# Antibody Fv variants against a Streptomycetaceae helix-turn-helix protein

Target, a helix-turn-helix protein from Streptomycetaceae (possibly one domain of it): MTLSTAPPPIVGPPTLTAEEKLRLYTPEEVFELKLLRWSPRTLLDQAYAKKIPHTKSGGRICFRLDHIWAIQQAGDVNPATRGRRTRAAA

Starting Fv, with heavy chain (HC) and light chain (LC) each numbered sequentially: VH: QVQLVQSGAEVKKPGSSVKVSCKASGGSLYDNVVHWVRQAPGQGLEWMGEILLRANGADYNQRFKGRVTITADESTSTAYMELSSLRSEDTAVYYCARQDEIGGYYALLIWGQGTLVTVSS VL: DIVMTQTPLSLSVTPGQPASISCRSSQSLLLRDGSSILHWYLQKPGQSPQLLIYEATNRLSGVPDRFSGSGSGTDFTLKISRVEAEDVGVYYCMQMGEEPYTFGQGTKLEIK

Predicted structure:
Amino acid sequence: MTLSTAPPPIVGPPTLTAEEKLRLYTPEEVFELKLLRWSPRTLLDQAYAKKIPHTKSGGRICFRLDHIWAIQQAGDVNPATRGRRTRAAA
Amino acid sequence: QVQLVQSGAEVKKPGSSVKVSCKASGGSLYDNVVHWVRQAPGQGLEWMGEILLRANGADYNQRFKGRVTITADESTSTAYMELSSLRSEDTAVYYCARQDEIGGYYALLIWGQGTLVTVSS
Amino acid sequence: DIVMTQTPLSLSVTPGQPASISCRSSQSLLLRDGSSILHWYLQKPGQSPQLLIYEATNRLSGVPDRFSGSGSGTDFTLKISRVEAEDVGVYYCMQMGEEPYTFGQGTKLEIK
């Protein structure tokens, strides 16, 4: 295995069962379960600004796991910081 | 008590545009999603779109594709709906409605008084 | 689009008698907590719509207890146990499960 021979740096979301594909998370649930570091307010603002993948249910912005995975991937720290994780260590 | 106050009635010619405003009295819309709903004379209710004011981000009913623009002025906490290329079928009362959380669920609780837009030659 | 079908489209009711209005959605409105994202509105003559019942079954504070909502998933009912003159207007169900949000065609309630 290479430095990261388990999941390569840019890969698609894991294979999901039918039940996992149907599950929706509210911004509050995403924050409480620590699936993303953003506050519920930031998640709402980003979704309405069309900057992150999302869906709506019951008038509420919601996320599937594949949405959350995609947001995590877009948030990866830029390697040009010479291998150290300046902001990502926060 | 929060009330939504809309701009006054308008008479427009075919092909023109109309812009209707919606502002809260006794509160603010800044943190709210505001919806626009219209009603043609003697007809039912038709959802046009929504906006989260603080994000200035809107979603639209595709039926109005390219003709409706929903915006916000964050400094005045005012929502706007603009409908372009007006036709006689656009004659309707246009409502704004604030989405509120009630008992853990979202609903359109507070409605504006409505703005009659008449399109005639 | 989710189609909301109301029946009947018109009701004429003797004061003090019950009324029942049906709303059916073309797709399930069920949320994972077991509730359904369907709301009932009354539009009295010359007025804006006003919320009566939220999430299929919950009466908004201040709405008289003669109004009740029932149903789940695709089939919903609004009942008025004893119709009064102030209940005249058009009743709409609304789904908020999927954009574009849609209303039923409305049920006009009149006193005979």

All structures and effects described here came from computation, and none was measured experimentally.

## CDR-L1 and the target loop around Leu24

LC Arg32Gln was predicted to improve binding over the starting design. The arginine, in CDR-L1, had only grazed target Arg23 and Leu24, whereas glutamine packed against Leu24 and hydrogen-bonded to its backbone. A neutral amide probably suited this loop because it could pair with the main chain without bringing a positive charge near Arg23. This mutant became the reference, the design on which further substitutions were made and judged.

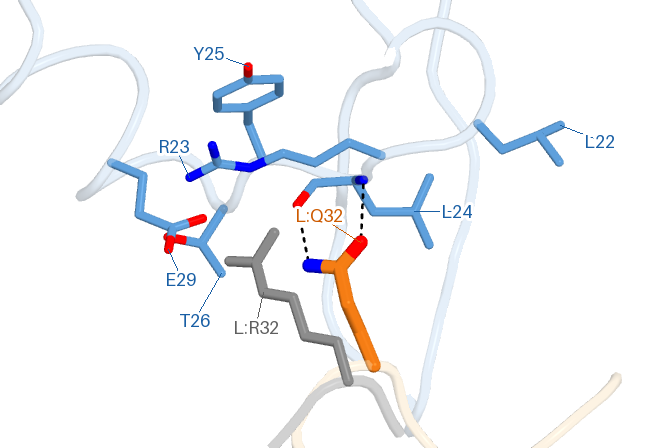
LC Arg32Gln beside target Arg23 and Leu24, with the old side chain in gray, the new one in orange and target residues in blue. In every panel, a dashed line is a polar contact in that particular model; only those that persist from model to model count as bonds in the text.

## CDR-H2 and the CDR3 loops, from target Arg41 to Arg60

HC Asp59Ile/Gly104Glu was computed to be favorable. In CDR-H2, position 59 traded salt bridges with target Lys50 and Lys56 for packing against Tyr48 and Lys56. In CDR-H3, the glycine's backbone hydrogen bond to target Arg60 gave way to a marginal contact.

Elsewhere, HC Glu50 gained packing on target Tyr48, and HC Tyr105 on Gly58 and Arg60. The HC Glu101 salt bridge, the LC Gln32 hydrogen bond and the packing of LC Ile37 were lost. The added packing may have outweighed these losses, but neither substitution was tested alone. Both entered the reference.

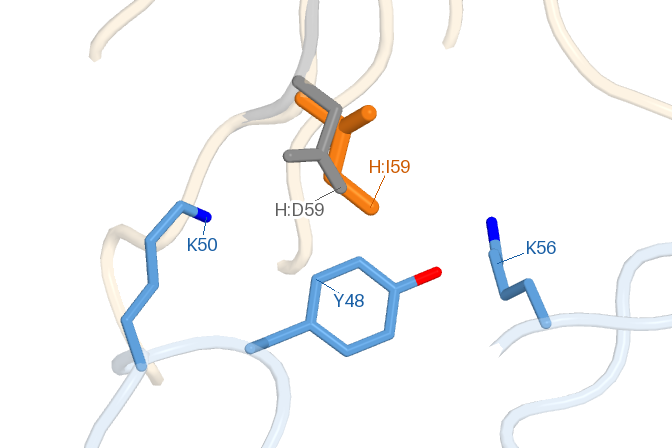
HC Asp59Ile with target Tyr48, Lys50 and Lys56.

HC Ala55Val with LC Gly97Leu was predicted to be deleterious. The valine, in CDR-H2, extended alanine's packing on target Asp45 to Tyr48, a helical turn away. The leucine, in CDR-L3, kept the main-chain hydrogen bond with target Gly58, and CDR-H3 gained polar contacts with Gly58, Gly59 and Arg60. These contacts did not explain the decline, and the reference was kept.

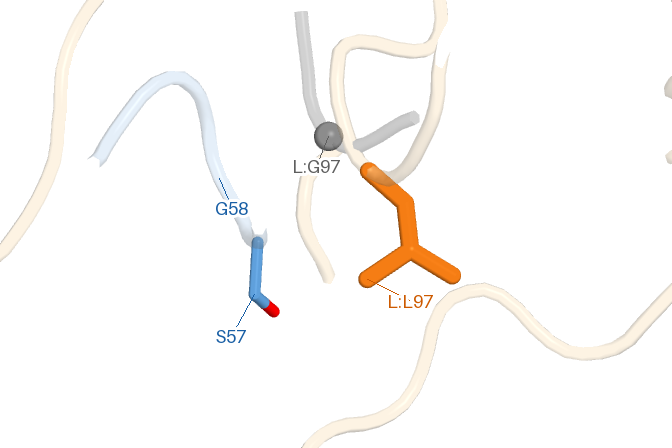
LC Gly97Leu next to target Ser57 and Gly58.

HC Leu52Tyr/Arg54Gln/Gly57Asp/Tyr106Phe was predicted to impair binding severely. In the reference, HC Leu52 rested on target Tyr48, HC Gly57 brushed the same residue, HC Arg54 formed a salt bridge with Asp45, and HC Tyr106 lay against Gly59 and Arg60. The mutant could not be placed reliably, so its contacts were unknown. Glutamine could not have preserved the salt bridge, but that was only one possible cost.

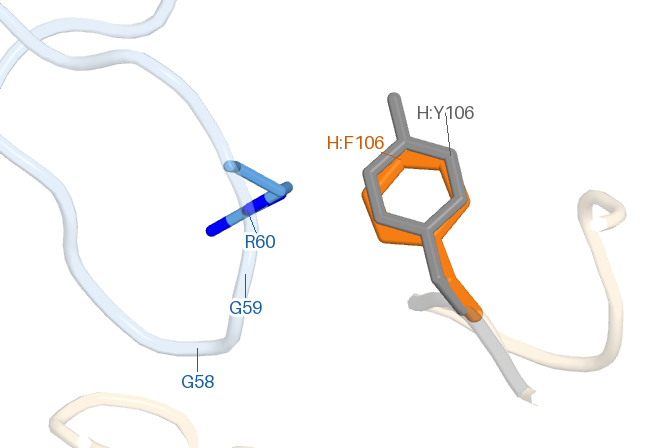
HC Tyr106Phe, laid onto the earlier design's pose, with target Gly58, Gly59 and Arg60.

HC Glu50Tyr/Leu52Tyr/Ala58Trp/Glu104Tyr was computed to be strongly unfavorable and gave no dependable model of the complex. HC Glu50 had both hydrogen-bonded to target Tyr48 and paired with Lys56, while the other positions had contacted Tyr48, Lys50 and, faintly, Arg60. Removing that carboxylate while crowding aromatic rings into CDR-H2 was a plausible cause.

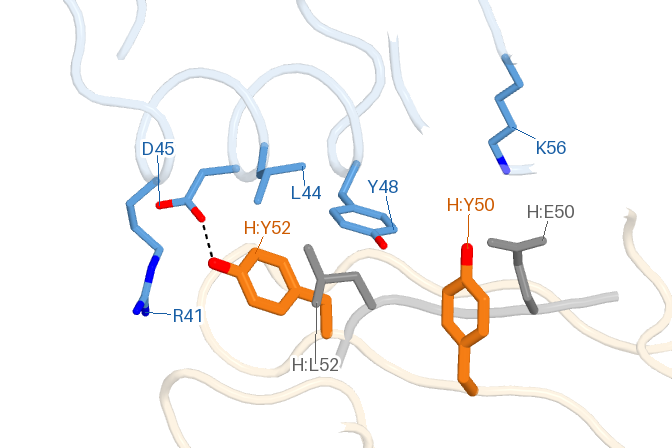
HC Glu50Tyr/Leu52Tyr near target Asp45, Tyr48 and Lys56.

LC Gly97Leu alone was predicted to be strongly deleterious. Its backbone hydrogen bond with target Gly58 persisted, and LC Ile37 regained packing there, so the contacts offered no explanation. The earlier mutant that also carried HC Ala55Val had fared less badly, suggesting that the valine offset part of the cost.

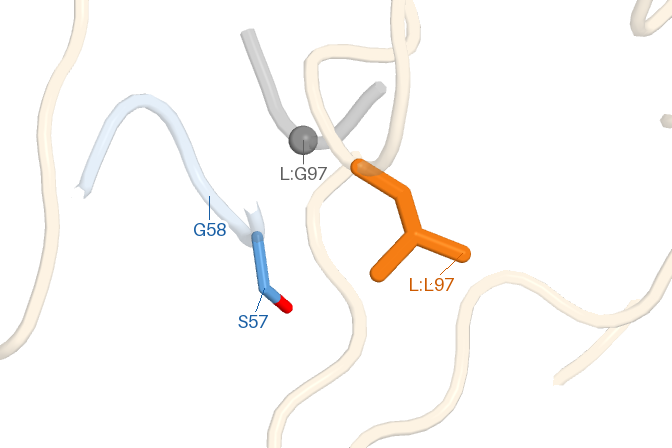
LC Gly97Leu with target Ser57 and Gly58.

For LC Tyr101Lys, in CDR-L3, the computed effect was highly unfavorable. The tyrosine had made only light contact with target Lys56 and Gly59, yet the mutant had no convincing binding position. The ring may have supported the surrounding loops, or the new positive charge may have been repelled by Lys56.

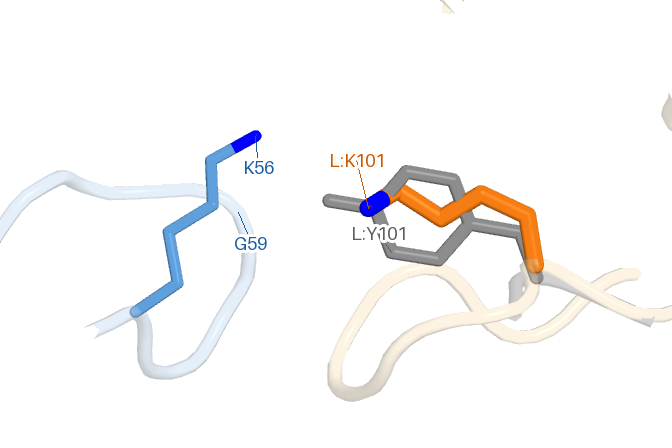
LC Tyr101Lys, superimposed on the earlier design's pose, near target Lys56 and Gly59.

Combining HC Leu52Tyr with LC Gly97Leu was predicted to impair binding greatly. The model was too uncertain to show whether their contacts with target Tyr48 and Gly58 survived. Because the LC substitution had been costly by itself, this mutant said little about the tyrosine.

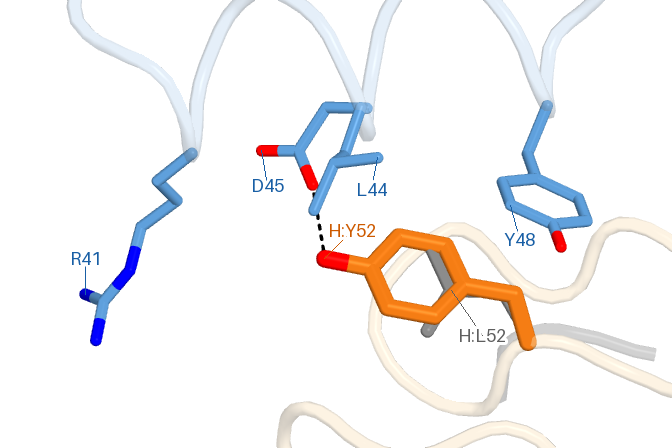
HC Leu52Tyr facing target Arg41, Leu44, Asp45 and Tyr48.

HC Ala55Val/Glu104Gly with LC Thr57Ser/Gly97Leu was computed to be unfavorable. HC Val55 again reached target Asp45 and Tyr48, and HC Gly104 recovered its backbone hydrogen bond to Arg60. LC Leu97 kept its bond with target Gly58, while LC position 57, in CDR-L2, had no stable contact before or after. The outcome resembled that of HC Ala55Val with LC Gly97Leu, so the two extra substitutions brought no evident rescue.

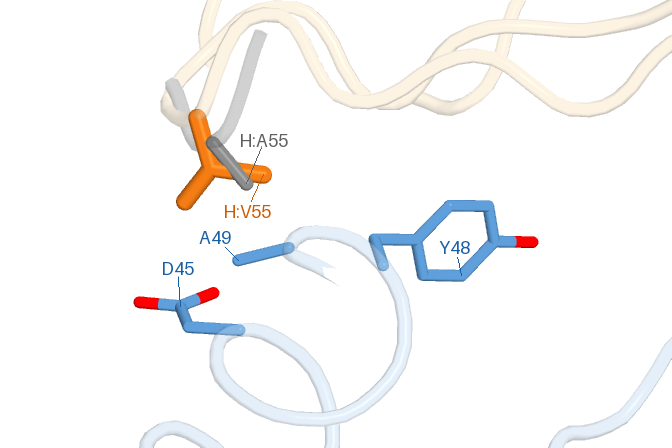
HC Ala55Val beside target Asp45, Tyr48 and Ala49.

HC Leu52Phe/Ala58Glu/Tyr105Leu with LC Tyr101Gln was predicted to be highly deleterious. The substitutions altered HC residues that had engaged target Tyr48, Lys50, Gly58 and Arg60, and removed the LC tyrosine near Lys56. Without a trustworthy pose, the loss could not be assigned to any one of them.

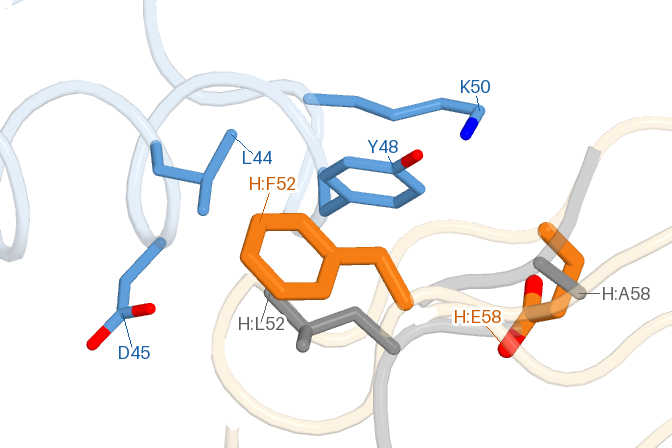
HC Leu52Phe/Ala58Glu, laid onto the earlier design's pose, near target Asp45, Tyr48 and Lys50.

HC Leu52Trp with LC Gly97Thr was computed to be very unfavorable, and its binding geometry was unresolved. Tryptophan may have fitted poorly where leucine had met target Tyr48, although the threonine, at the position that had bonded with target Gly58, could equally have contributed.

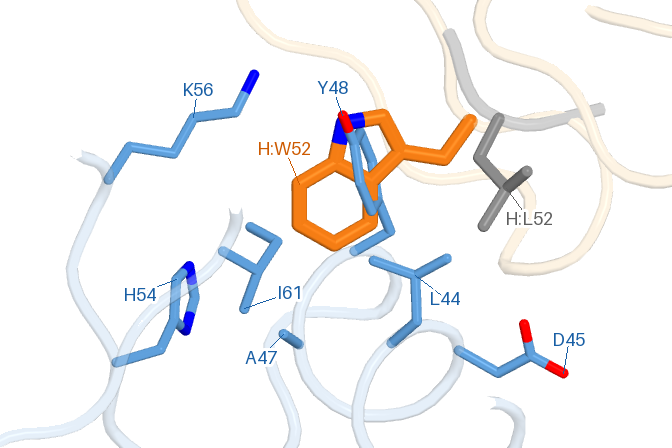
HC Leu52Trp, overlaid on the earlier design's pose, among target Leu44, Tyr48 and Lys56.

HC Leu52Ile/Gly57Ile/Tyr105Leu with LC Gly97Leu was predicted to impair binding sharply, again without a reliable complex. Isoleucine matches leucine in size but branches closer to the backbone, so shape may have mattered against target Tyr48. However, the mutant also added bulk at HC position 57, removed the ring that had lain on target Gly58 and Arg60, and carried the previously costly LC leucine. The reference remained unchanged.

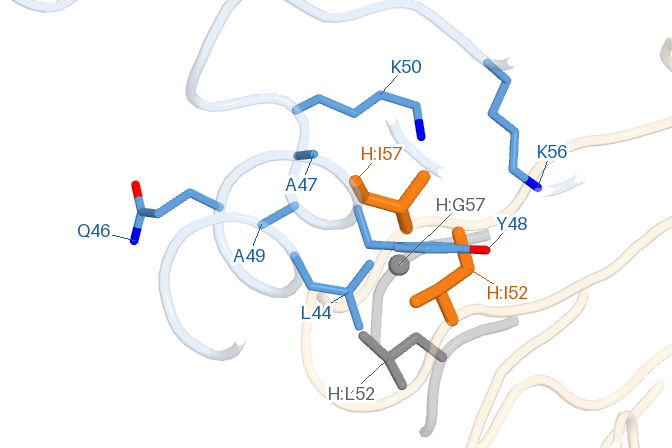
HC Leu52Ile/Gly57Ile, laid onto the earlier design's pose, around target Tyr48, Ala49 and Lys50.

HC Ala55Val/Ile59Asp with LC Ile37Ser/Gly97Leu was predicted to be beneficial. HC Val55 packed against target Asp45 and Tyr48, and HC Asp59 exchanged isoleucine's packing for the original salt bridges with Lys50 and Lys56. LC Ser37, in CDR-L1, only skimmed target Gly58, as isoleucine had. LC Leu97 lost the backbone bond with that glycine and sat loosely along Lys56 to Gly58.

Meanwhile, HC Tyr106 gained a main-chain hydrogen bond with target Gly58, LC Leu31 packed on Ser57, and LC Gln32 regained its bond to Leu24, although HC Glu50 lost its packing on Tyr48. Only HC Ile59Asp and LC Ile37Ser separated this mutant from the unfavorable pairing of HC Ala55Val with LC Gly97Leu. Restored charge pairing, room left by the smaller serine, or both may have made the difference. All four substitutions were carried into the new reference.

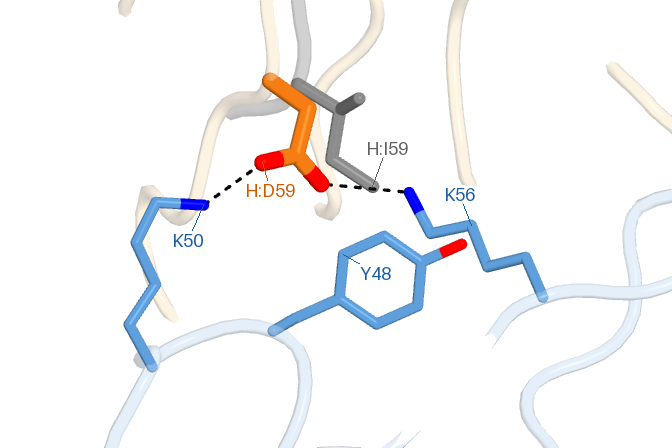
HC Ile59Asp with target Tyr48, Lys50 and Lys56.

HC Arg54Tyr/Gly57Glu was computed to be strongly unfavorable. HC Arg54 had lain near the like charge of target Arg41 but formed a salt bridge with Asp45. Tyrosine packed against and hydrogen-bonded to both, while HC Glu57 met target Ala49. HC Val55 shifted its packing from target Asp45 to Ala49, and HC Tyr105 and Tyr106 lost their contacts with target Gly58. The new hydrogen bonds may have been a poor exchange for the salt bridge, though the glutamate's share was unknown.

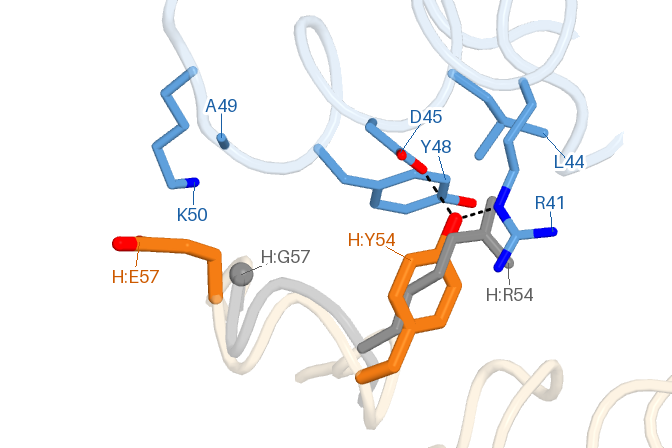
HC Arg54Tyr/Gly57Glu along target Arg41, Asp45 and Ala49.

## CDR-H3 near target Gly58 and Arg60

HC Asp100Thr was predicted to impair binding. Neither residue contacted the target steadily. HC Ile102 gained packing on target Leu44 and LC Glu55 a salt bridge with Arg60, but HC Glu104 lost a backbone hydrogen bond to Arg60, and HC Tyr105 and Tyr106 lost their hold on Gly58. The aspartate probably acted indirectly, by maintaining the loop's shape.

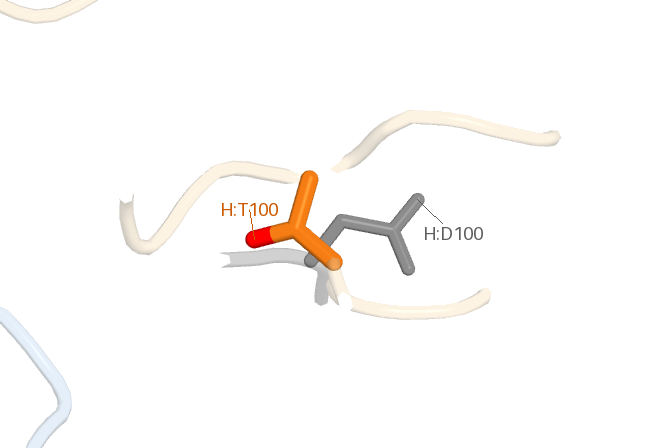
HC Asp100Thr, with no target residue close enough to be drawn.

The effect of HC Gly103Leu was computed to be unfavorable. Glycine had lightly touched target Arg60, whereas leucine found no lasting partner, and the same contacts of HC Glu104, Tyr105 and Tyr106 disappeared. The loop may have needed a backbone conformation that glycine adopts more easily. Neither this substitution nor the preceding one was retained.

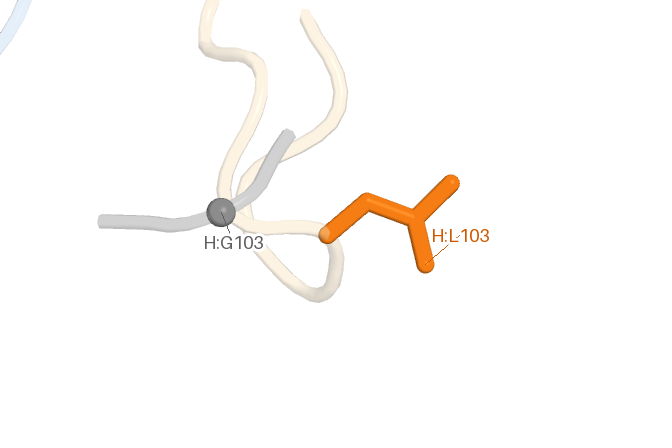
HC Gly103Leu, with the old binder laid onto the new pose and no target residue near enough to be drawn.

## CDR-H2 and the light-chain contacts

HC Leu52Tyr/Gly57Ala with LC Gln32Ser/Thr57Ser was predicted to be severely deleterious. HC Tyr52 kept the packing on target Tyr48, added packing on Asp45 and hydrogen-bonded to Arg41 and Asp45, while HC Ala57 settled against Tyr48. However, LC Ser32 lost glutamine's grip on target Leu24, and LC position 57 still made no steady contact. HC Tyr105 and Tyr106 lost their contacts with target Gly58, and LC Glu99 its packing on Lys56. Tyrosine could thus be accommodated at HC position 52, but the gains on the helix apparently did not repay the losses elsewhere.

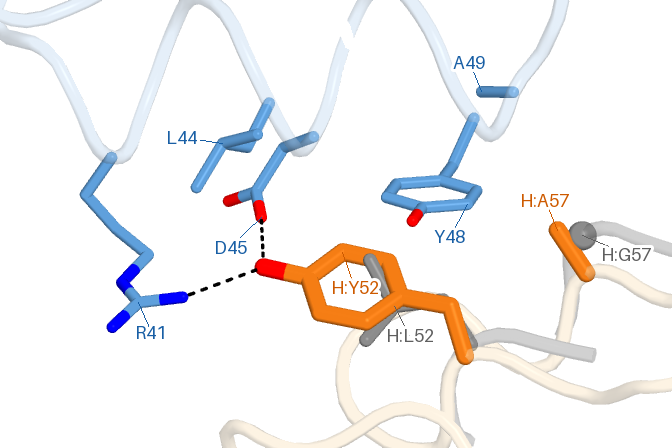
HC Leu52Tyr/Gly57Ala beside target Arg41, Asp45 and Tyr48.

HC Ala58Asp/Glu101Asp with LC Ser37Tyr/Met96Leu was computed to be highly unfavorable and yielded no credible pose. In the reference, the backbones of HC Ala58 and LC Met96 had bonded to target Lys50 and Gly58 respectively, and HC Glu101 had paired with Arg60. The shorter acid may have failed to reach Arg60, or LC Tyr37 may have crowded the target's glycine loop, but the effects could not be separated.

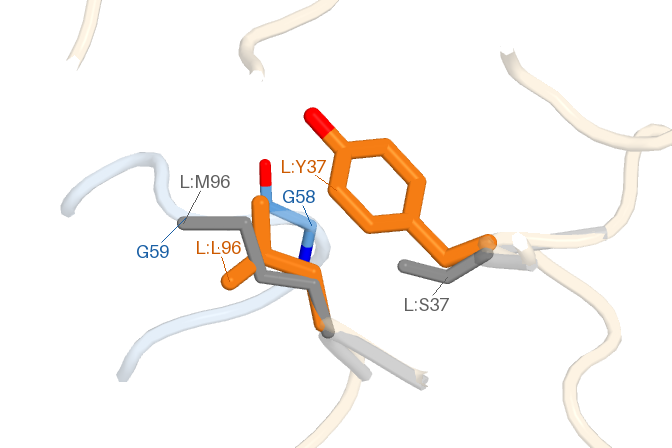
LC Ser37Tyr/Met96Leu, laid onto the earlier design's pose, near target Gly58 and Gly59.

## The whole interface

The best design overall carried HC Ala55Val/Gly104Glu and LC Arg32Gln/Ile37Ser/Gly97Leu. It was computed to be far more favorable than the start, and its interface was modelled with moderate confidence.

Its sequence: VH: QVQLVQSGAEVKKPGSSVKVSCKASGGSLYDNVVHWVRQAPGQGLEWMGEILLRVNGADYNQRFKGRVTITADESTSTAYMELSSLRSEDTAVYYCARQDEIGEYYALLIWGQGTLVTVSS VL: DIVMTQTPLSLSVTPGQPASISCRSSQSLLLQDGSSSLHWYLQKPGQSPQLLIYEATNRLSGVPDRFSGSGSGTDFTLKISRVEAEDVGVYYCMQMLEEPYTFGQGTKLEIK

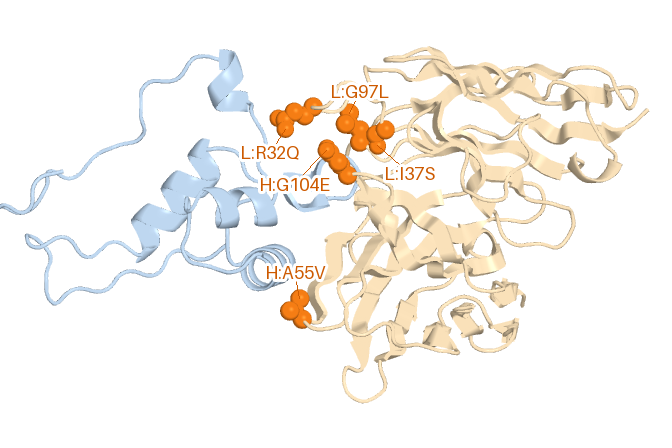
The whole final complex, with the target in pale blue, the binder in pale orange and side chains that differ from the start as orange spheres.

On the target helix, the predictions favored aliphatic side chains around Tyr48, supplied by HC Val33, Leu52 and Val55, with HC Arg54 pairing with Asp45. They favored acids opposite the target's basic residues: HC Asp31 for Arg41, HC Asp59 for Lys50 and Lys56, HC Glu50 and LC Glu99 for Lys56, and HC Glu101 for Arg60. The target's Gly58–Gly59 loop was held through its backbone by HC Gln99, HC Tyr106 and LC Met96, with HC Tyr105 and Tyr106 packed alongside. Near target Leu24, glutamine was preferred to arginine at LC position 32.

The predictions also favored keeping HC Asp100, HC Gly103 and LC Tyr101, despite their little direct contact. They argued against replacing HC Leu52 or Gly57, although those positions were only changed in combination with others. LC Leu97 was part of a favorable mutant only alongside HC Val55, HC Asp59 and LC Ser37, so the predictions gave no support for introducing it alone.